Q: The target is a response regulatory domain-containing protein from Nitrospirota.

Target sequence: MSPVTNGKGAVLLIVEDDREMRSLLCDEFCGMGYQLREARDGDEAFLSVLQSVPDAILTDLRMPAGGDDYVSRLRTVAPQCPIVVMTAFGDARLKAQVLKAGANAYFDKPVHIAELKNCVQQLLNHGPGAEGR

Starting minibinder: DALAILRKYFSDERLEYIFKYNPDMTPEELVEKFEKYKDDPEKFKDILADEIMAYLQARKYLQ

Here is the predicted structure of the unmutated complex.
Amino acid sequence: MSPVTNGKGAVLLIVEDDREMRSLLCDEFCGMGYQLREARDGDEAFLSVLQSVPDAILTDLRMPAGGDDYVSRLRTVAPQCPIVVMTAFGDARLKAQVLKAGANAYFDKPVHIAELKNCVQQLLNHGPGAEGR
Amino acid sequence: DALAILRKYFSDERLEYIFKYNPDMTPEELVEKFEKYKDDPEKFKDILADEIMAYLQARKYLQ
Repeated sequence: MSPVTNGKGAVLLIVEDDREMRSLLCDEFCGMGYQLREARDGDEAFLSVLQSVPDAILTDLRMPAGGDDYVSRLRTVAPQCPIVVMTAFGDARLKAQVLKAGANAYFDKPVHIAELKNCVQQLLNHGPGAEGR
Repeated sequence: DALAILRKYFSDERLEYIFKYNPDMTPEELVEKFEKYKDDPEKFKDILADEIMAYLQARKYLQ
């Protein structure tokens, strides 16, 4: 099955403080059929999720309010929402910490857009809830 | 023309802003670097997006 244009209106929250990077990511996922919601930092992301849980979250960590407890705060208010993390200058400790906090996937920047697209699509098709989460 | 090729995949506004802030990345160099993929539009777009994201990422962490 092709993952292209299979988003079918699912809401993807994209959290990235760089306007141009955020805009590029939004265009790429919009082309797959996702409805995009944007946030510029961890506080905006948290408030957005509190108001309405998206179908998935794609988030950076190297941004304001993207610190150590950010992913766990998202997981607390969105127990079953897929969370995909991408970050620069990460290491094995950060990766383990982020996955333990509740992220479903972790990518080191620079990322390959095809891998991000496939990962988000796969999580939405199977969902943490579909796997018993 | 390189810009014309890139406009098939990216908006004019995004292209202008990207190249304004990344003077070492020109449309010609970007297209030429990945020219072998031009006949596979999905892969070409993804590889162009990957390269642009890499440059945007480097810019974000400059002092």

A: All structures and outcomes here come from computation, not from measurement.

Q: Would replacing the binder's arginine 14 to phenylalanine and lysine 45 to leucine improve on the starting design, our first reference?

A: No, a large setback is predicted. Arg14 hydrogen-bonds to target Ser23 and pairs with Asp27, while Lys45 pairs with target Glu28. The variant has no reliable placement, plausibly because neither hydrophobic replacement can form those salt bridges.

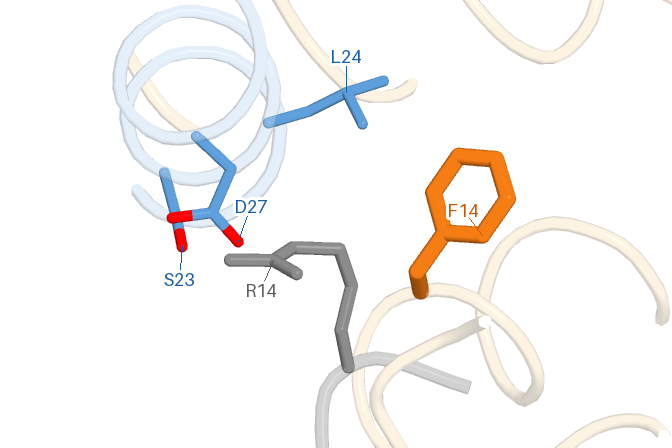
Arginine 14 to phenylalanine, overlaid on the earlier pose, with the old side chain gray, the new one orange, and target Ser23, Leu24 and Asp27 blue. Only one of the repeated predictions is pictured each time, with dashes for its possible hydrogen bonds; the discussion ignores those that don't recur across predictions.

Q: Would you expect tyrosine 17 to leucine with glutamate 42 to glutamine to loosen the binder's hold?

A: No, the predicted hold tightens greatly, and this becomes the reference. Leu17 rests against target Glu20 as tyrosine did, and position 42 now grazes target Lys117. Binder Ser11 gains a hydrogen bond to target Asp27, while Arg14 shifts from target Ser23 toward Leu24 and Glu28. Either replacement could be responsible.

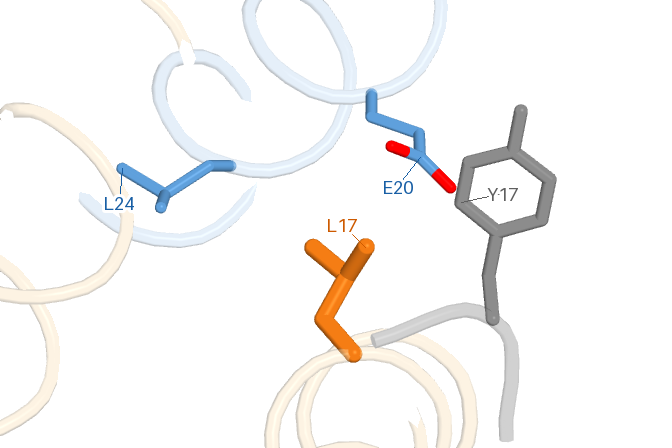
Tyrosine 17 to leucine, overlaid on the new pose, beside target Glu20 and Leu24.

Q: Does glutamine 42 to aspartate with glutamine 63 to tryptophan make the binder stickier?

A: No, it is predicted to be far less sticky. Gln42 and Gln63 only brush target Lys117 and Arg62, respectively, and the variant's placement is uncertain, so the contacts don't explain the loss.

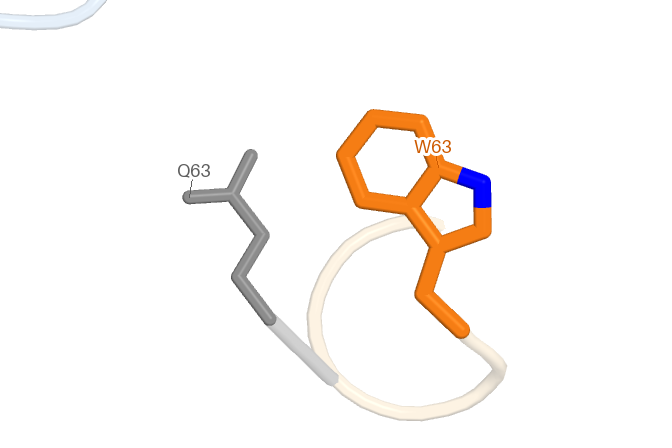
Glutamine 63 to tryptophan, overlaid on the earlier pose, with no target residue close enough to draw.

Q: Would swapping the reference for the variant with arginine 14 to phenylalanine and aspartate 46 to asparagine improve our hit?

A: No, it is a large computed setback. Phe14 merely skims target Asp27 and Glu28, where arginine forms salt bridges. Asn46 stays against target Ile113 and adds a hydrogen bond to Lys117, so the missing arginine seems the likelier cause.

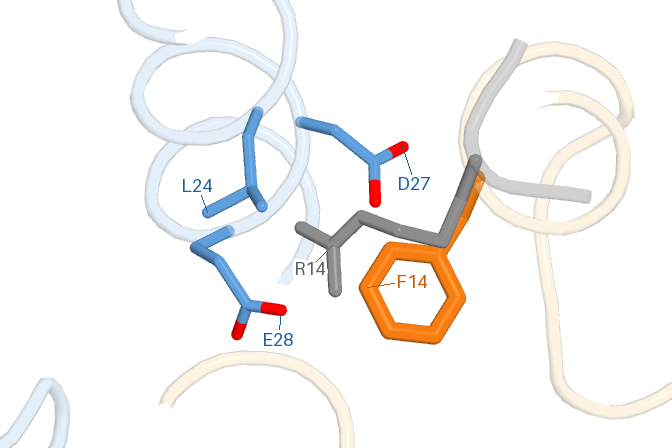
Arginine 14 to phenylalanine beside target Leu24, Asp27 and Glu28.

Q: Would lysine 20 to arginine with tyrosine 21 to phenylalanine loosen the hold?

A: Yes, the modelled hold loosens. Both positions face target Glu20 from the binder's second helix. Arg20 keeps the salt bridge but loses lysine's packing, and Phe21, lacking the hydroxyl, loses both hydrogen bond and packing. Charge alone appears insufficient here.

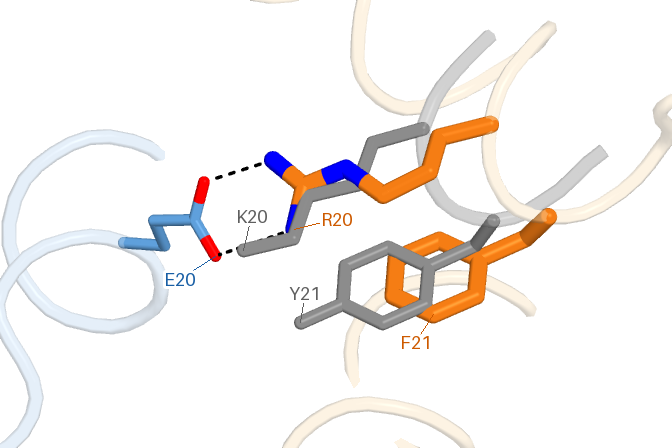
Lysine 20 to arginine and tyrosine 21 to phenylalanine around target Glu20.

Q: Is the binder stickier with lysine 20 to glutamate and leucine 56 to alanine?

A: No, far less sticky in the prediction, with no dependable bound arrangement. An acid replaces the lysine paired with target Glu20, probably causing repulsion. Alanine also removes most of the side chain lying against target Glu20 and Met21.

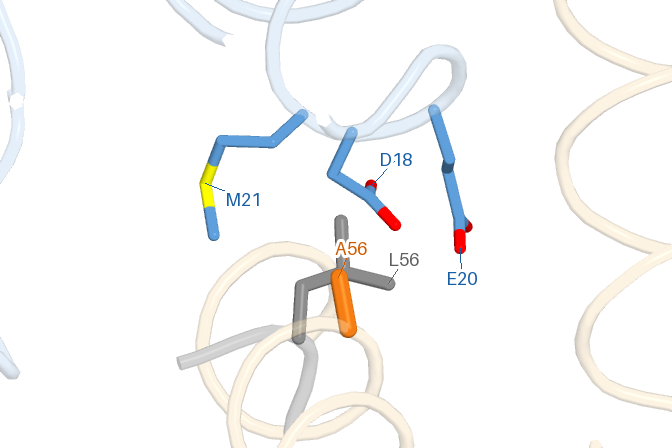
Leucine 56 to alanine near target Asp18, Glu20 and Met21.

Q: Would serine 11 to arginine with leucine 17 to aspartate improve on the reference?

A: No, a large setback is expected. In a binder loop, Ser11's hydrogen bond to target Asp27 gives way to a glancing contact. Binder Asp17 trades packing against target Glu20 for a salt bridge with Arg19, while binder Arg14 loses target Leu24 and Glu28. The new pairing apparently cannot compensate.

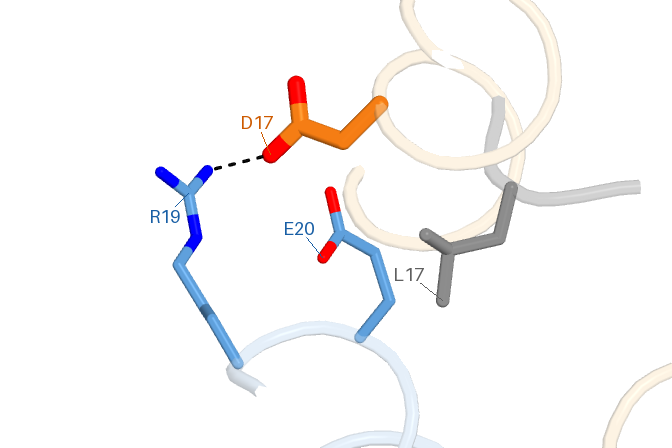
Leucine 17 to aspartate, overlaid on the new pose, near target Arg19 and Glu20.

Q: Would you expect leucine 17 to valine with leucine 56 to isoleucine to weaken the grip?

A: Yes, the predicted grip weakens greatly. The shorter Val17 no longer reaches target Glu20, and binder Ser11 and Arg14 lose hydrogen bonds. Ile56 retains leucine's contacts with target Glu20 and Met21, which points toward valine as the cause without proving it.

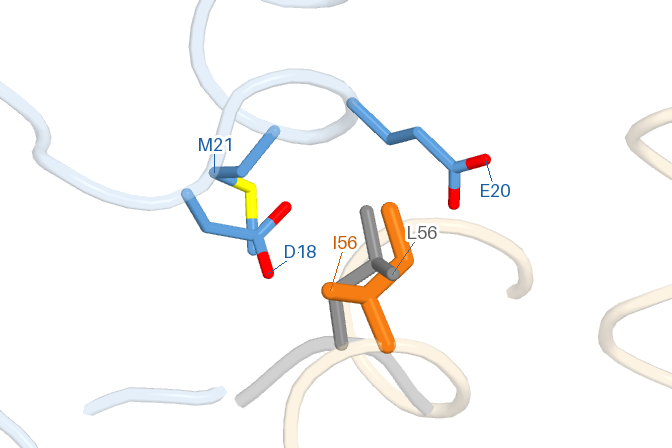
Leucine 56 to isoleucine near target Asp18, Glu20 and Met21.

Q: Does lysine 20 to tyrosine with leucine 56 to tyrosine make it stickier?

A: No, it is computed to be much less sticky, and its position on the target is unresolved. Tyrosine cannot reproduce Lys20's salt bridge to target Glu20, and a ring may fit poorly where Leu56 meets target Glu20 and Met21.

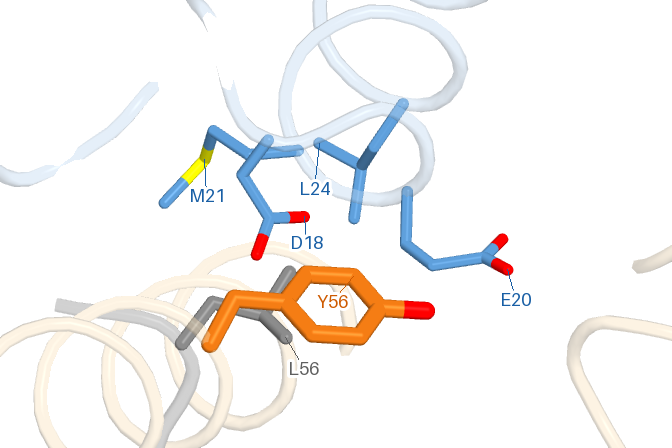
Leucine 56 to tyrosine among target Asp18, Glu20, Met21 and Leu24.

Q: Would adopting lysine 60 to arginine and glutamine 63 to serine improve our hit?

A: No, the prediction is a large setback. Arg60 keeps the salt bridges to target Glu16, Asp17 and Asp60, but loses packing against Arg62 and sits near the positive Lys109. Ser63 gives up a faint contact with target Arg62. Arginine's broader tip may suit this site less well, though it is not tested alone.

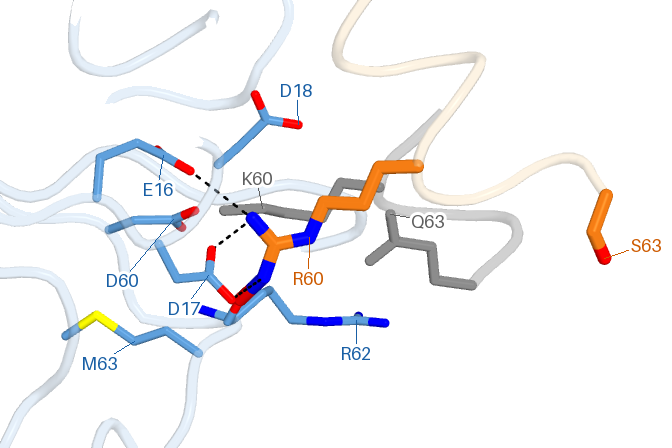
Lysine 60 to arginine and glutamine 63 to serine with target Glu16, Asp17, Asp18, Asp60, Arg62 and Met63.

Q: Should arginine 14 to glutamine with leucine 56 to tyrosine loosen the hold?

A: Yes, the modelled hold is far looser. Neutral Gln14 loses all of arginine's contacts with target Leu24, Asp27 and Glu28. Tyr56 still meets target Glu20 and Met21, but binder Leu17 and Lys20 stop packing against that glutamate. Both replacements may contribute.

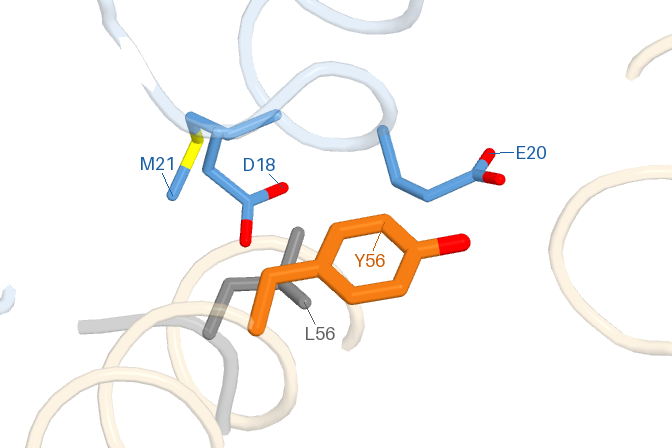
Leucine 56 to tyrosine beside target Asp18, Glu20 and Met21.

Q: Does glutamate 29 to aspartate with phenylalanine 34 to leucine make the binder stickier?

A: Yes, it is predicted to be stickier, and it becomes the reference. Both positions lie in the third helix and make no lasting target contact before or after, so the contacts leave this gain unexplained.

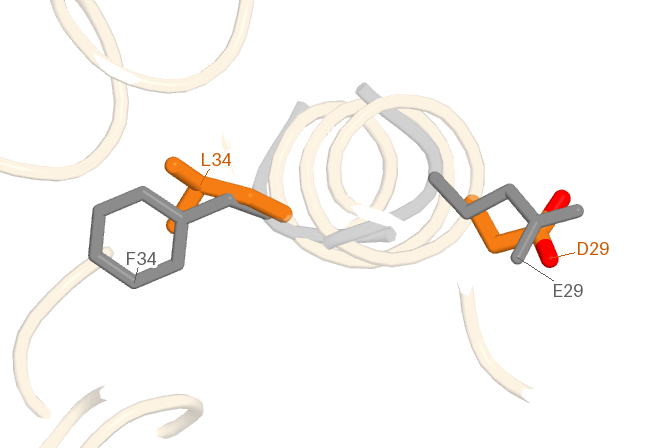
Glutamate 29 to aspartate and phenylalanine 34 to leucine, with no target residue close enough to draw.

Q: Would trading that reference for the variant with leucine 17 to alanine and lysine 60 to isoleucine be an improvement?

A: No, it is a large predicted setback, without a trustworthy placement. Alanine is probably too short to reach target Glu20 as Leu17 does, and isoleucine has no charge to offer target Glu16, Asp17 and Asp60.

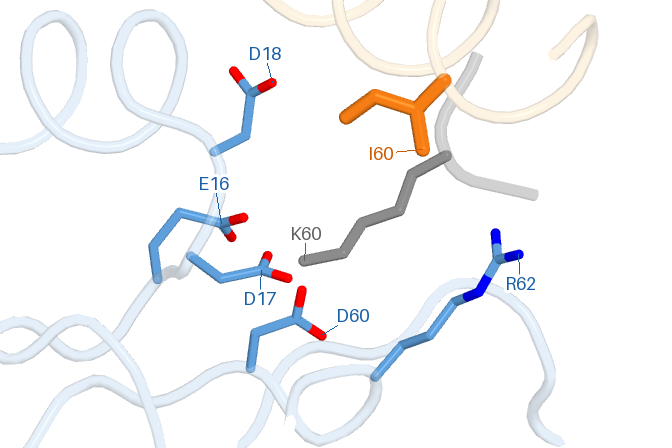
Lysine 60 to isoleucine among target Glu16, Asp17, Asp18, Asp60 and Arg62.

Q: Would you expect aspartate 46 to lysine with glutamine 57 to phenylalanine to loosen the hold?

A: Yes, the computed hold loosens sharply. Phe57 keeps glutamine's contact with target Met21 and adds Lys109 and Pro110. However, Lys46 leaves target Ile113 and only grazes Ala114, and binder Ala49 loses Ile113 too. Those losses may outweigh the ring's added packing.

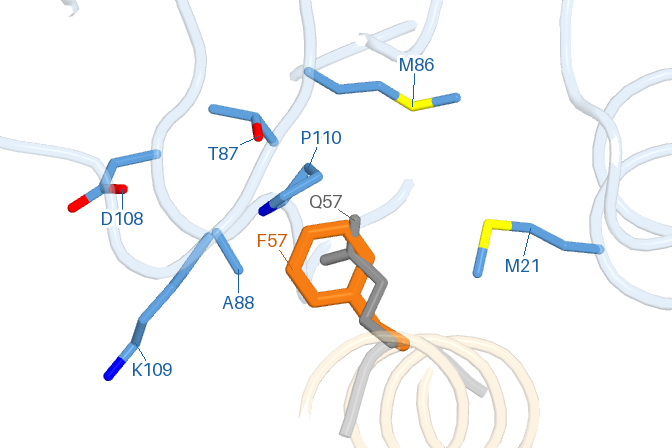
Glutamine 57 to phenylalanine with target Met21, Met86, Thr87, Ala88, Asp108, Lys109 and Pro110.

Q: Is it stickier with aspartate 50 to lysine and methionine 53 to glutamate?

A: No, it is expected to be far less sticky, and no convincing complex emerges. Asp50 hydrogen-bonds to target His112 and the Ile113 backbone, while Met53 nestles against target Met21, Leu24 and Ile113. The replacements probably remove a hydrogen-bond acceptor and push a charge into a hydrophobic patch.

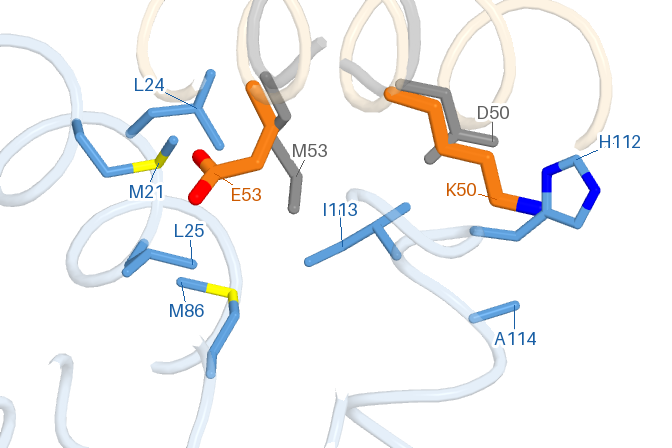
Aspartate 50 to lysine and methionine 53 to glutamate, overlaid on the earlier pose, with target Met21, Leu24, Leu25, Met86, His112, Ile113 and Ala114.

Q: Would lysine 8 to isoleucine with alanine 54 to leucine improve our hit?

A: No, a large setback is predicted. Position 8, in the first helix, makes no lasting contact either way. Position 54 moves from target Pro110 to His112, and binder Asp46 and Ala49 lose target Ile113. The bulkier leucine may nudge the fourth helix aside.

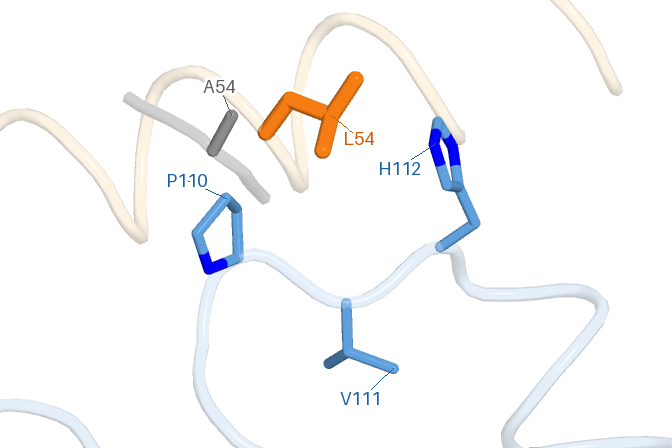
Alanine 54 to leucine beside target Pro110, Val111 and His112.

Q: Would serine 11 to threonine with arginine 14 to glutamine weaken the grip?

A: Yes, the predicted grip is much weaker, and the placement is uncertain. Ser11 only brushes target Asp27 in this reference, so losing Arg14's salt bridges to target Asp27 and Glu28 is the more plausible cause.

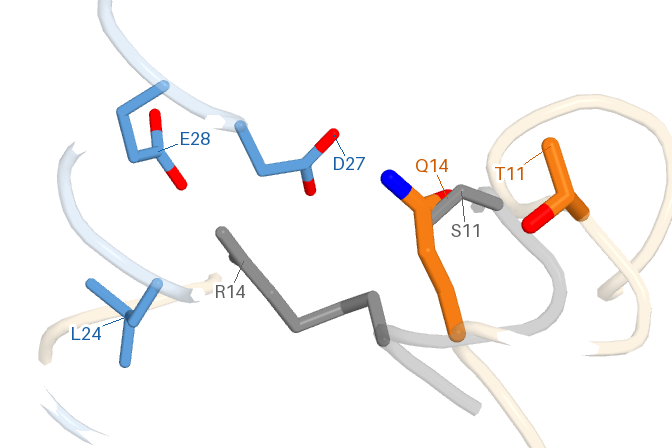
Serine 11 to threonine and arginine 14 to glutamine, overlaid on the earlier pose, near target Leu24, Asp27 and Glu28.

Q: Does leucine 56 to isoleucine with glutamine 57 to tyrosine make the binder stickier?

A: Yes, it is modelled as stickier, and both replacements are kept. Ile56 preserves the packing against target Glu20 and Met21, while Tyr57 leaves Met21 for target Ala88, Lys109 and Pro110. The ring's packing may outweigh binder Lys60's lost contacts with target Arg62. Still, phenylalanine at 57 appears in a losing variant, so a ring is no guarantee.

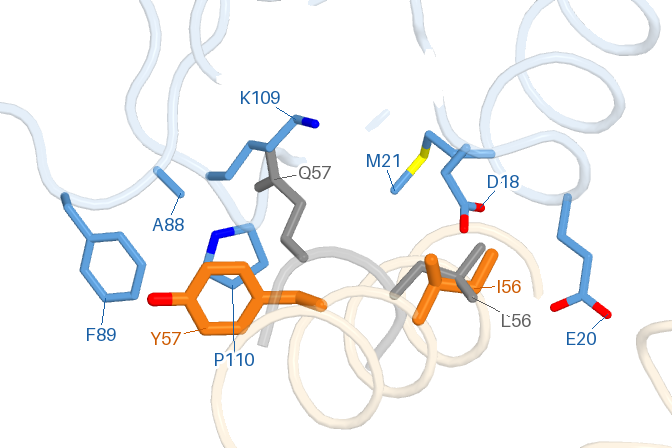
Leucine 56 to isoleucine and glutamine 57 to tyrosine with target Asp18, Glu20, Met21, Ala88, Phe89, Lys109 and Pro110.

Q: Which design is best overall?

A: This latest reference, which carries Leu17, Asp29, Leu34, Gln42, Ile56 and Tyr57. It is predicted to be far better than the start, with a confidently modelled interface.

Its sequence: DALAILRKYFSDERLELIFKYNPDMTPEDLVEKLEKYKDDPQKFKDILADEIMAYIYARKYLQ

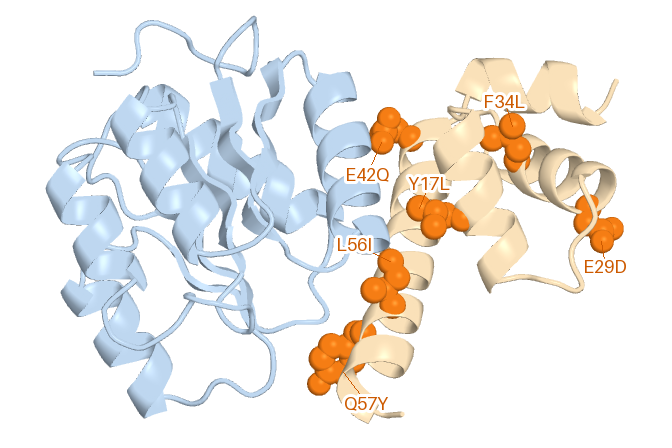
The whole final complex, with the target pale blue, the binder pale orange and side chains that differ from the start as orange spheres.

Q: What does this target want from a binder?

A: The predictions favor a hydrophobic center flanked by positive charges. On the binder's fourth helix, Ile52, Met53 and Ile56 together cover target Met21, Leu24 and Ile113, and the rings of Tyr57 and Tyr61 extend the packing to target Ala88, Phe89 and Pro110. Binder Asp50 supplies hydrogen bonds to target His112 and the Ile113 backbone.

For the target's acids, they favor binder Arg14 against Asp27 and Glu28, and binder Lys60 against Glu16, Asp17 and Asp60. Target Glu20 is best served by packing from Leu17, charge from Lys20 and a hydroxyl from Tyr21.

They disfavor removing those positive charges, shortening Leu17, reversing the charge at 46 or 50, and putting a charge at 53, bulk at 54 or tyrosine at 56. Even lysine to arginine, at 20 or 60, appears only in losing variants. Because the replacements all come in pairs, each preference at a single position remains an inference.